Q: The site on this bacterial acetyltransferase is mostly loops, with charged side chains scattered among aromatic and aliphatic ones. How can an antibody cover the greasy patches without stranding polar groups?

Target: MTNFIHPSVNLSMVDVGLGIYIQESVIVQASAKLCNNCSIHIGALVAHESVIGESTFIAHAASISGCCEVGSCCFIGTNSTILPRIKIGNYVTIGAGCVVINDIPDYAVVVGNPGKIIRYNKF

Starting Fv: VH: QVQLVQSGAEVKKPGASVKVSCKASGYTFTQSIVHWVRQAPGQGLEWMGRIIVKFGVTKYAPRLQDRVTMTRDTSTSTVYMELSSLRSEDTAVYYCASTFGPDEYWGQGTTVTVSS VL: DVVMTQSPLSLPVTLGQPASISCKSSQSSGGFSGIGTLNWFQQRPGQSPRRLIYQGSNRDPGVPDRFSGSGSGTDFTLKISRVEAEDVGVYYCLQNYFMENLFGQGTRLEIK

Structure prediction before any mutation:
Amino acid sequence: MTNFIHPSVNLSMVDVGLGIYIQESVIVQASAKLCNNCSIHIGALVAHESVIGESTFIAHAASISGCCEVGSCCFIGTNSTILPRIKIGNYVTIGAGCVVINDIPDYAVVVGNPGKIIRYNKF
Amino acid sequence: QVQLVQSGAEVKKPGASVKVSCKASGYTFTQSIVHWVRQAPGQGLEWMGRIIVKFGVTKYAPRLQDRVTMTRDTSTSTVYMELSSLRSEDTAVYYCASTFGPDEYWGQGTTVTVSS
Amino acid sequence: DVVMTQSPLSLPVTLGQPASISCKSSQSSGGFSGIGTLNWFQQRPGQSPRRLIYQGSNRDPGVPDRFSGSGSGTDFTLKISRVEAEDVGVYYCLQNYFMENLFGQGTRLEIK
Repeated sequence: MTNFIHPSVNLSMVDVGLGIYIQESVIVQASAKLCNNCSIHIGALVAHESVIGESTFIAHAASISGCCEVGSCCFIGTNSTILPRIKIGNYVTIGAGCVVINDIPDYAVVVGNPGKIIRYNKF
Repeated sequence: QVQLVQSGAEVKKPGASVKVSCKASGYTFTQSIVHWVRQAPGQGLEWMGRIIVKFGVTKYAPRLQDRVTMTRDTSTSTVYMELSSLRSEDTAVYYCASTFGPDEYWGQGTTVTVSS
Repeated sequence: DVVMTQSPLSLPVTLGQPASISCKSSQSSGGFSGIGTLNWFQQRPGQSPRRLIYQGSNRDPGVPDRFSGSGSGTDFTLKISRVEAEDVGVYYCLQNYFMENLFGQGTRLEIK
């Protein structure tokens, strides 16, 4: 598995898996963990001690606050905001511009400010 | 029709290991999350852990993390739970429970008896 | 350590009467409310558990509308508006808190 990480991104203090794709201007703070096959797009922020599960896609300008736990196979929408210490389950979709203020269960689709569950993913 | 069919009852001695299987059918197994829950005689439910089937990624209850292992075989649509260093207090009915989107399915349970 | 506490532990009820089961968490889940992580389960005698309520108040398919869930923060309630014979069993709450899943100790519902 090969990582494709833009040279502007410093991951020296981050626990990084394999198959990672990171675009320019992404900031990942110290003690964060990026599990295998994550994609992090332009200008997204992953604050300190946050964990991003396998195959999660973080869209551009999304902001994940400190000490969050984001599960596997999630889509974190463009310009969304996740408050500190939030747990997001697996197979979750966070809509663009969403502000997540509560923990989110597996499979949920969340939109709005404040974020509300509008349905569950069916694959 | 969705089914989770678990392996048969087991009798084990203290210090041994047990491996319970849970075979899924009738839904997209690889997109599911499988939990294991046990229930000692006359007692409540205890969550043991879960496995994200697609990647085999696990999380275990802290009380059990040194003794429990969960695996899956996507070719047979089967999840396994192995509990090692068995003690008499591990005597219980062991359930698998699968989540798939908004839906939740339960196996029939597997009785494990640990006796000297 | 997070603890889920149910009350009462035993609940004898006359057929047709309401029942109410409380579940308290020793800590709030993350964010402003824990309601989105609380589930209620029913286990009838001799059967596997089944989920009744998810996210505090949403009924699973096939669950009668006499079952309702409510609550926020650390205090949650399951109500049965009119108890029927088929409602006999043990009821559990479950909260997913910081990647842990914690069941309450159970409430045994019996018909008087």

A: It has to match shape and polarity position by position. All structures and binding effects here are computed, not measured. Numbering is sequential along each chain; HC and LC mark the antibody's heavy and light chains, and unprefixed residues are the target's. The parent is the best design so far.

Q: HC F55 lies against E54, S55 and C73. LC S29 grazes D103, which LC G30 hydrogen-bonds through its backbone. Do HC F55→Y, LC S29→G and LC G30→L make a better or worse binder?

A: A far worse one, by prediction, so the parent stays. No reliable pose emerges, leaving no contacts to explain why.

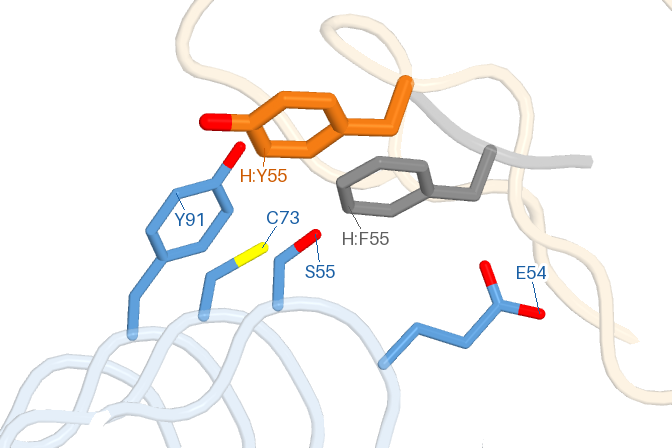
HC F55→Y near E54, S55 and C73, with the old side chain gray, the new one orange and target residues blue. Each close-up shows one of several predicted models, with close polar atoms joined by dashes; the description keeps to bonds found in a majority of the models.

Q: HC F100 rests on F123, and LC G31 brushes I86, I101 and N102. With HC F55→N, HC F100→I and LC G31→R, is binding tighter?

A: Yes, predicted tighter, and all three carry forward. HC I100 keeps the F123 contact, HC N55 skims E54, S72 and C73, and LC R31 lightly meets P84, R85, I86 and D103. A small amide may suit that polar patch better than a ring, but no change is isolated.

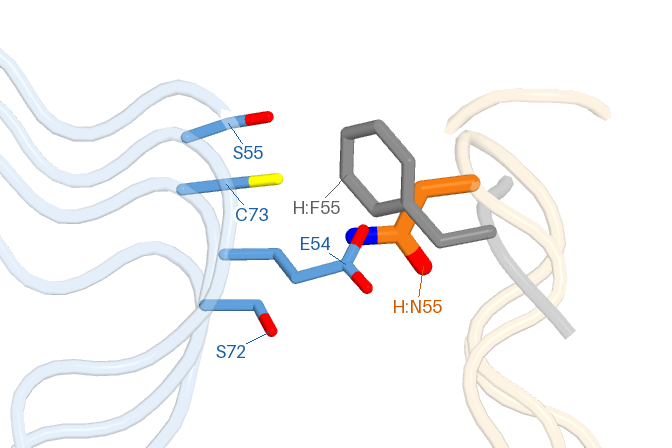
HC F55→N beside E54, S55, S72 and C73.

Q: HC N55 has those light contacts, HC T99 makes a backbone hydrogen bond to Y107, and LC F98 touches E69 and K87. Is HC N55→Y with HC T99→W and LC F98→Y predicted to be better?

A: No, far worse, without a dependable pose. Tyrosine at HC 55 again accompanies that result, though any of these larger side chains could be responsible.

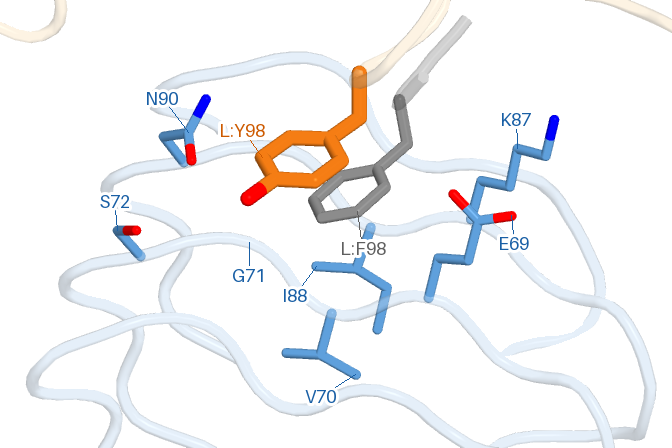
LC F98→Y with E69, K87 and N90.

Q: HC V57 contacts E54, HC G101 grazes Y107, Y120 and N121, and LC S29 grazes D103. Would HC V57→M, HC G101→S and LC S29→T raise or lower binding?

A: Lower it greatly, the model predicts. HC M57 retains E54, LC T29 has no stable contact, and HC S101 meets Y107 and hydrogen-bonds to the N121 and F123 backbones. However, HC Q31 loses its bond to Y91, HC I33 leaves N90 and HC P102 leaves Y120. Replacing glycine may shift the loop at its neighbours' expense.

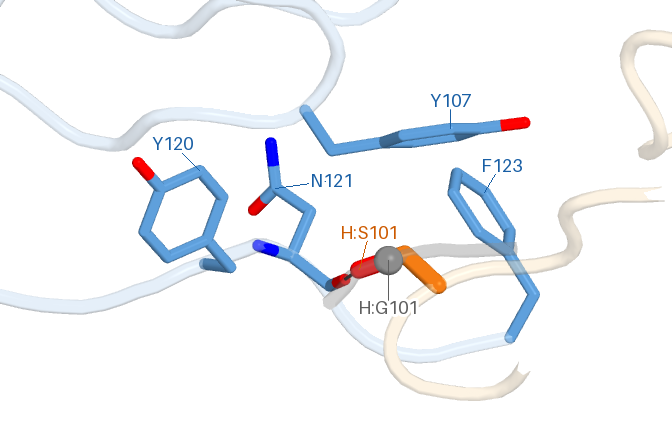
HC G101→S among Y107, Y120, N121 and F123.

Q: HC Q31 hydrogen-bonds to Y91 and, by its backbone, Y107, and touches F123. How do HC Q31→W, HC G101→M and LC F98→Y fare, the latter two replacing light Y107, Y120 and N121 contacts and the packing against E69 and K87?

A: Far worse in the prediction. HC W31 covers Y91 and F123, and HC M101 covers Y107 and Y120, but LC Y98 only skims K87, and HC P102 loses Y120 and K122. The added bulk may disturb the fit.

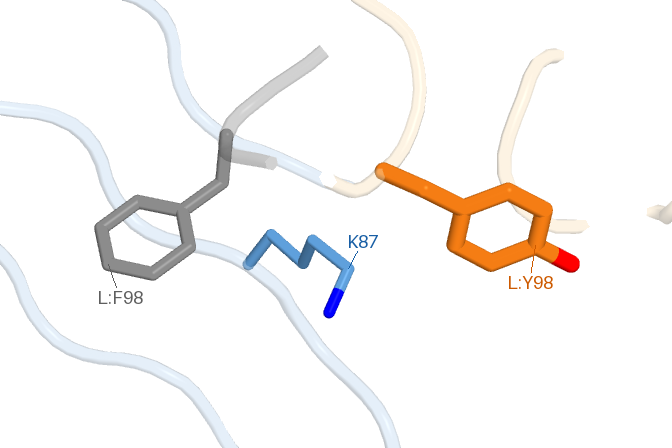
LC F98→Y near K87, with the old binder overlaid on the new pose.

Q: Does HC Q31→K alone, replacing that Y91 partner, bind more tightly?

A: Yes, in the model, and it becomes the parent. HC K31 keeps the Y107 backbone bond and F123 contact, while the backbone of HC T30 now bonds to Y91. Lysine's flexible chain may lie along F123 while letting the loop settle.

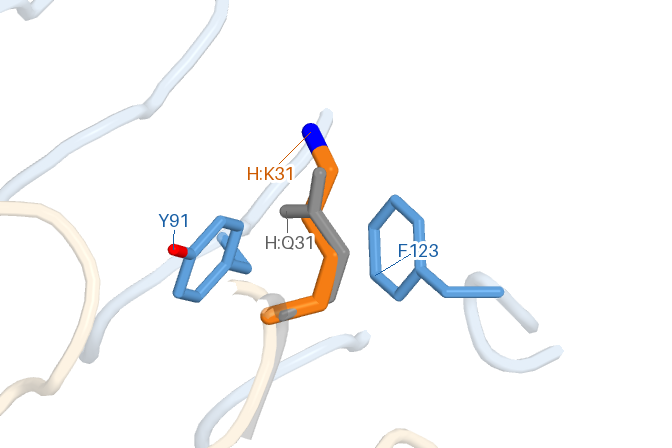
HC Q31→K with Y91 and F123.

Q: HC P102 contacts Y120 and K122, LC F32 now grazes I101, LC G36 grazes P105, and LC M99 has no steady partner. Is the variant with HC P102→L, LC F32→Y, LC G36→L and LC M99→S better?

A: Yes, predicted better, and all four are kept. HC L102 holds Y120, LC Y32 lies against N102 and D103, LC L36 brushes I117, and LC S99 stays unengaged. HC I52 gains Y91 while LC Y54 loses Y120. The overall fit may improve, but credit cannot be divided.

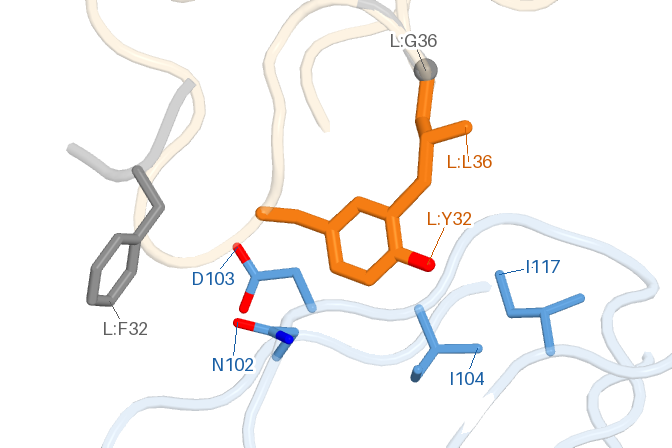
LC F32→Y and LC G36→L near N102, D103 and I117, with the old binder overlaid on the new pose.

Q: LC F98 now nestles against K87, G89, D103, I104 and P105. Would LC F98→N raise or lower binding?

A: Lower it, by prediction. LC N98 keeps only a faint K87 contact. The ring probably covers nonpolar surface that a short amide cannot.

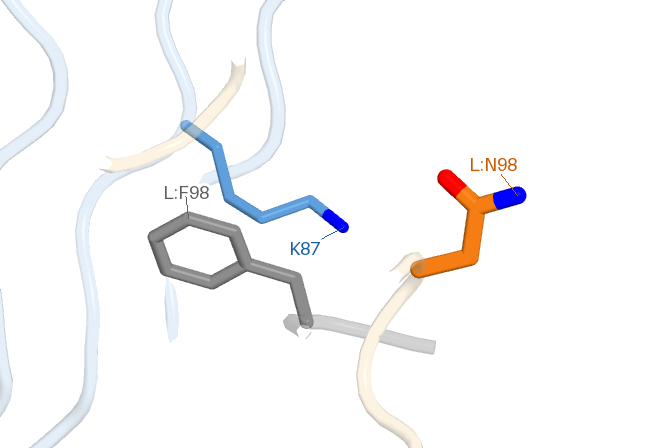
LC F98→N near K87, with the old binder overlaid on the new pose.

Q: HC S32 skims Y91 and Y107, and HC I100 touches F123. LC R31 bonds to the P84 backbone and contacts I86, close to positively charged R85. Do HC S32→W, HC I100→T and LC R31→D make a better or worse binder?

A: A much worse one, as computed. HC W32 and HC T100 merely graze Y107, and LC D31 finds no lasting partner. Losing nonpolar contact with F123 may contribute, and removing the like charge evidently does not rescue this combination.

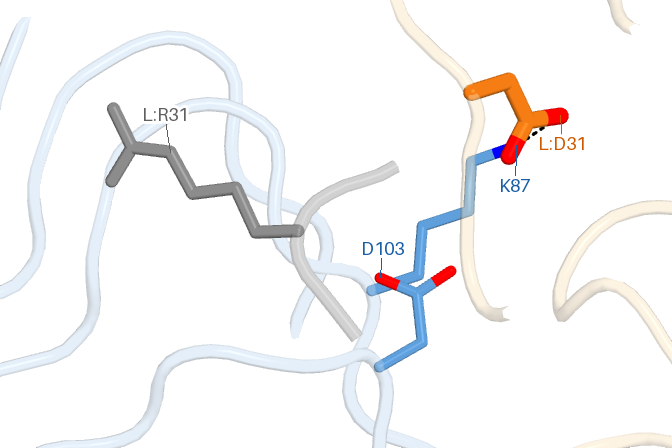
LC R31→D with K87 and D103, the old binder overlaid on the new pose.

Q: HC N55 now hydrogen-bonds to S72, LC R31 holds P84 and I86, and LC F98 covers its patch. Do HC N55→R, LC R31→L and LC F98→H tighten binding?

A: No, predicted binding is far weaker. HC R55 bonds to S55 instead, and LC L31 meets L83 and the I101 backbone. LC H98 only brushes K87, and HC T30 loses Y91. Uncovering the LC F98 patch plausibly contributes, as with asparagine.

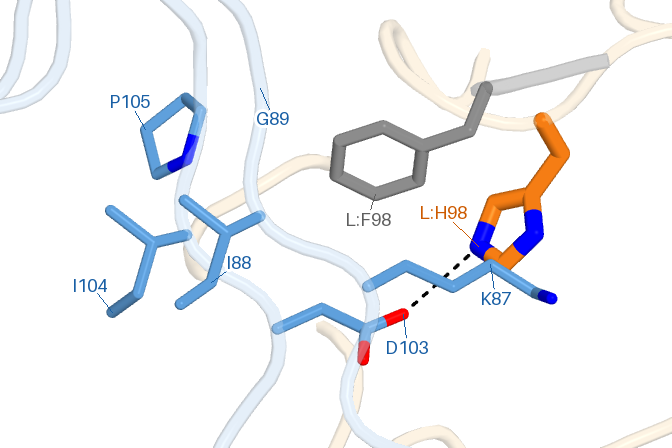
LC F98→H with K87, G89, D103, I104 and P105.

Q: HC V57 sits against E54. Is HC V57→F predicted to be better?

A: No, worse. HC F57 still touches E54, and HC N55 even gains a bond to that residue's backbone, so the contacts do not explain the drop.

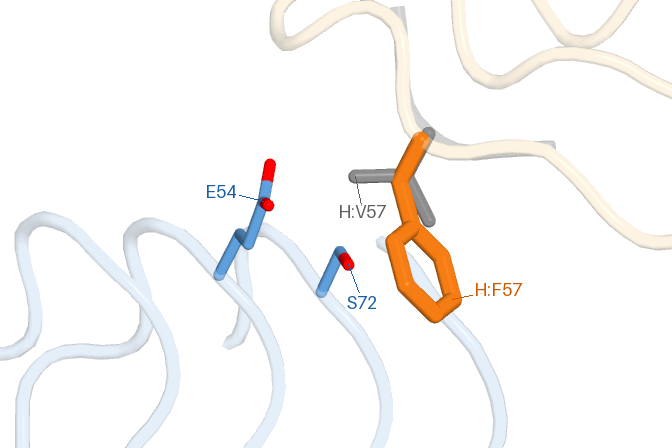
HC V57→F beside E54 and S72.

Q: HC I33 contacts Y91, D106 and Y107, HC S32 skims both tyrosines, and LC F98 spans K87 to P105. Would HC S32→I, HC I33→F and LC F98→N raise or lower binding?

A: Lower it sharply, the prediction says, with no trustworthy pose. LC F98→N is unfavorable alone, and crowding near the tyrosines might add to that.

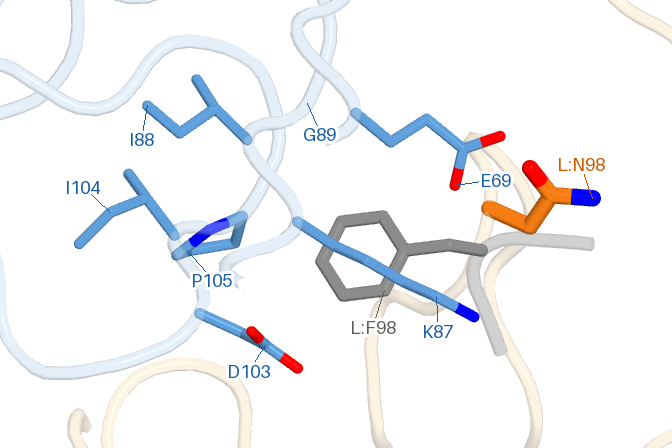
LC F98→N with K87, G89, D103, I104 and P105.

Q: HC I52 touches N90 and Y91, HC G101 grazes Y107 and N121, LC Y32 touches N102 and D103, and LC L36 brushes I117. What about HC I52→V, HC G101→N, LC Y32→P and LC L36→F?

A: A worse binder is predicted. HC V52 keeps only Y91, LC P32 only N102, and LC F36 nothing steady. HC N101 contacts N121 and K122 and bonds to the F123 backbone, while LC R31 trades P84 and I86 for R85, K87 and a D103 salt bridge. The new polar bonds may not repay the lost packing.

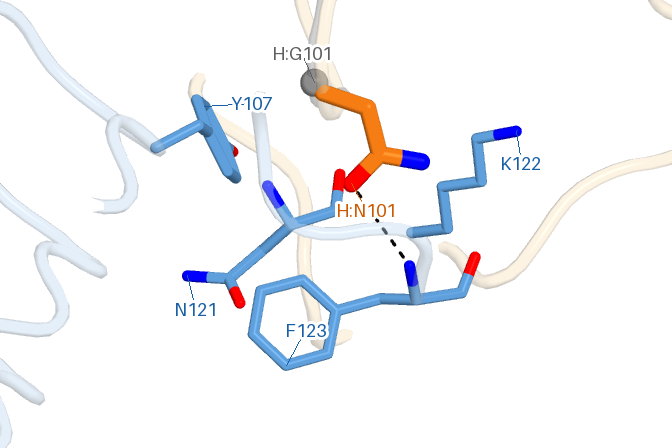
HC G101→N among Y107, N121, K122 and F123.

Q: Does LC Y32→S alone, replacing the ring against N102 and D103, bind more tightly?

A: No, about as tightly in the model, so the parent stays. LC S32 has no stable contact, and LC R31 releases P84 and I86, suggesting these contacts contribute little.

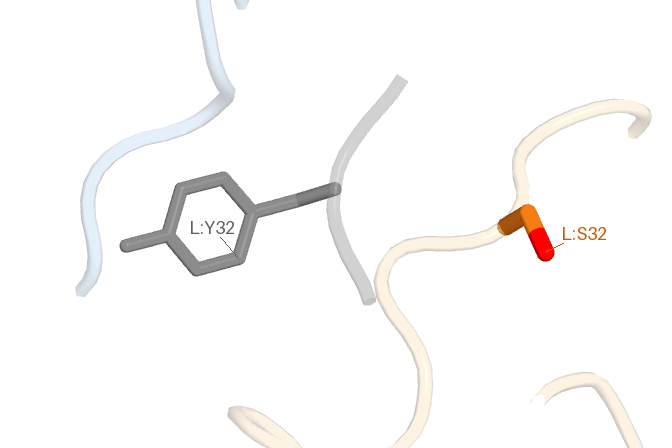
LC Y32→S, with the old binder overlaid on the new pose and no target residue close enough to draw.

Q: Which design is best overall?

A: The one carrying HC Q31→K, HC F55→N, HC F100→I, HC P102→L, LC G31→R, LC F32→Y, LC G36→L and LC M99→S. It is predicted to bind far better than the start, with a confidently modelled interface.

Final Fv: VH: QVQLVQSGAEVKKPGASVKVSCKASGYTFTKSIVHWVRQAPGQGLEWMGRIIVKNGVTKYAPRLQDRVTMTRDTSTSTVYMELSSLRSEDTAVYYCASTIGLDEYWGQGTTVTVSS VL: DVVMTQSPLSLPVTLGQPASISCKSSQSSGRYSGILTLNWFQQRPGQSPRRLIYQGSNRDPGVPDRFSGSGSGTDFTLKISRVEAEDVGVYYCLQNYFSENLFGQGTRLEIK

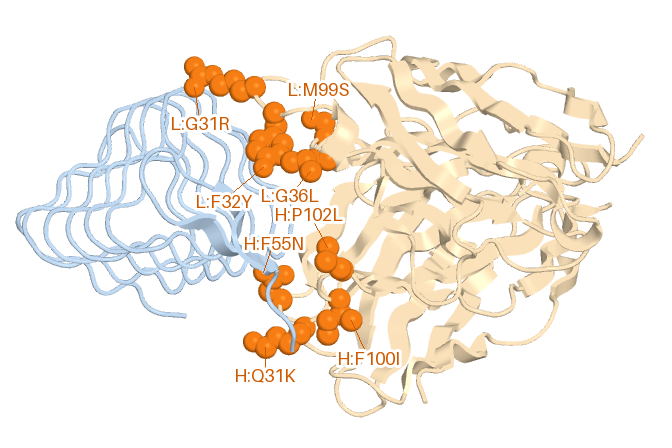
The final complex, with the target pale blue, the binder pale orange and changed side chains as orange spheres.

Q: What does this target want from a binder?

A: The predictions favor covering its aromatic residues with moderately sized side chains: HC I33 and HC I52 around Y91, HC K31 and HC I100 against F123, and HC L102 against Y120. Backbone hydrogen bonds from HC T30 to Y91, and from HC K31 and HC T99 to Y107, complete that surface. The predictions also favor phenylalanine at LC 98, between K87 and P105, and small residues near E54 and S72: a polar HC N55 and a nonpolar HC V57. LC 32 tolerates serine.

Avoid asparagine at LC 98 and phenylalanine at HC 57, each predicted to weaken binding alone. Tyrosine at HC 55, bulk at HC 32 and replacements for HC G101 also look unfavorable, though only ever in combination with other changes.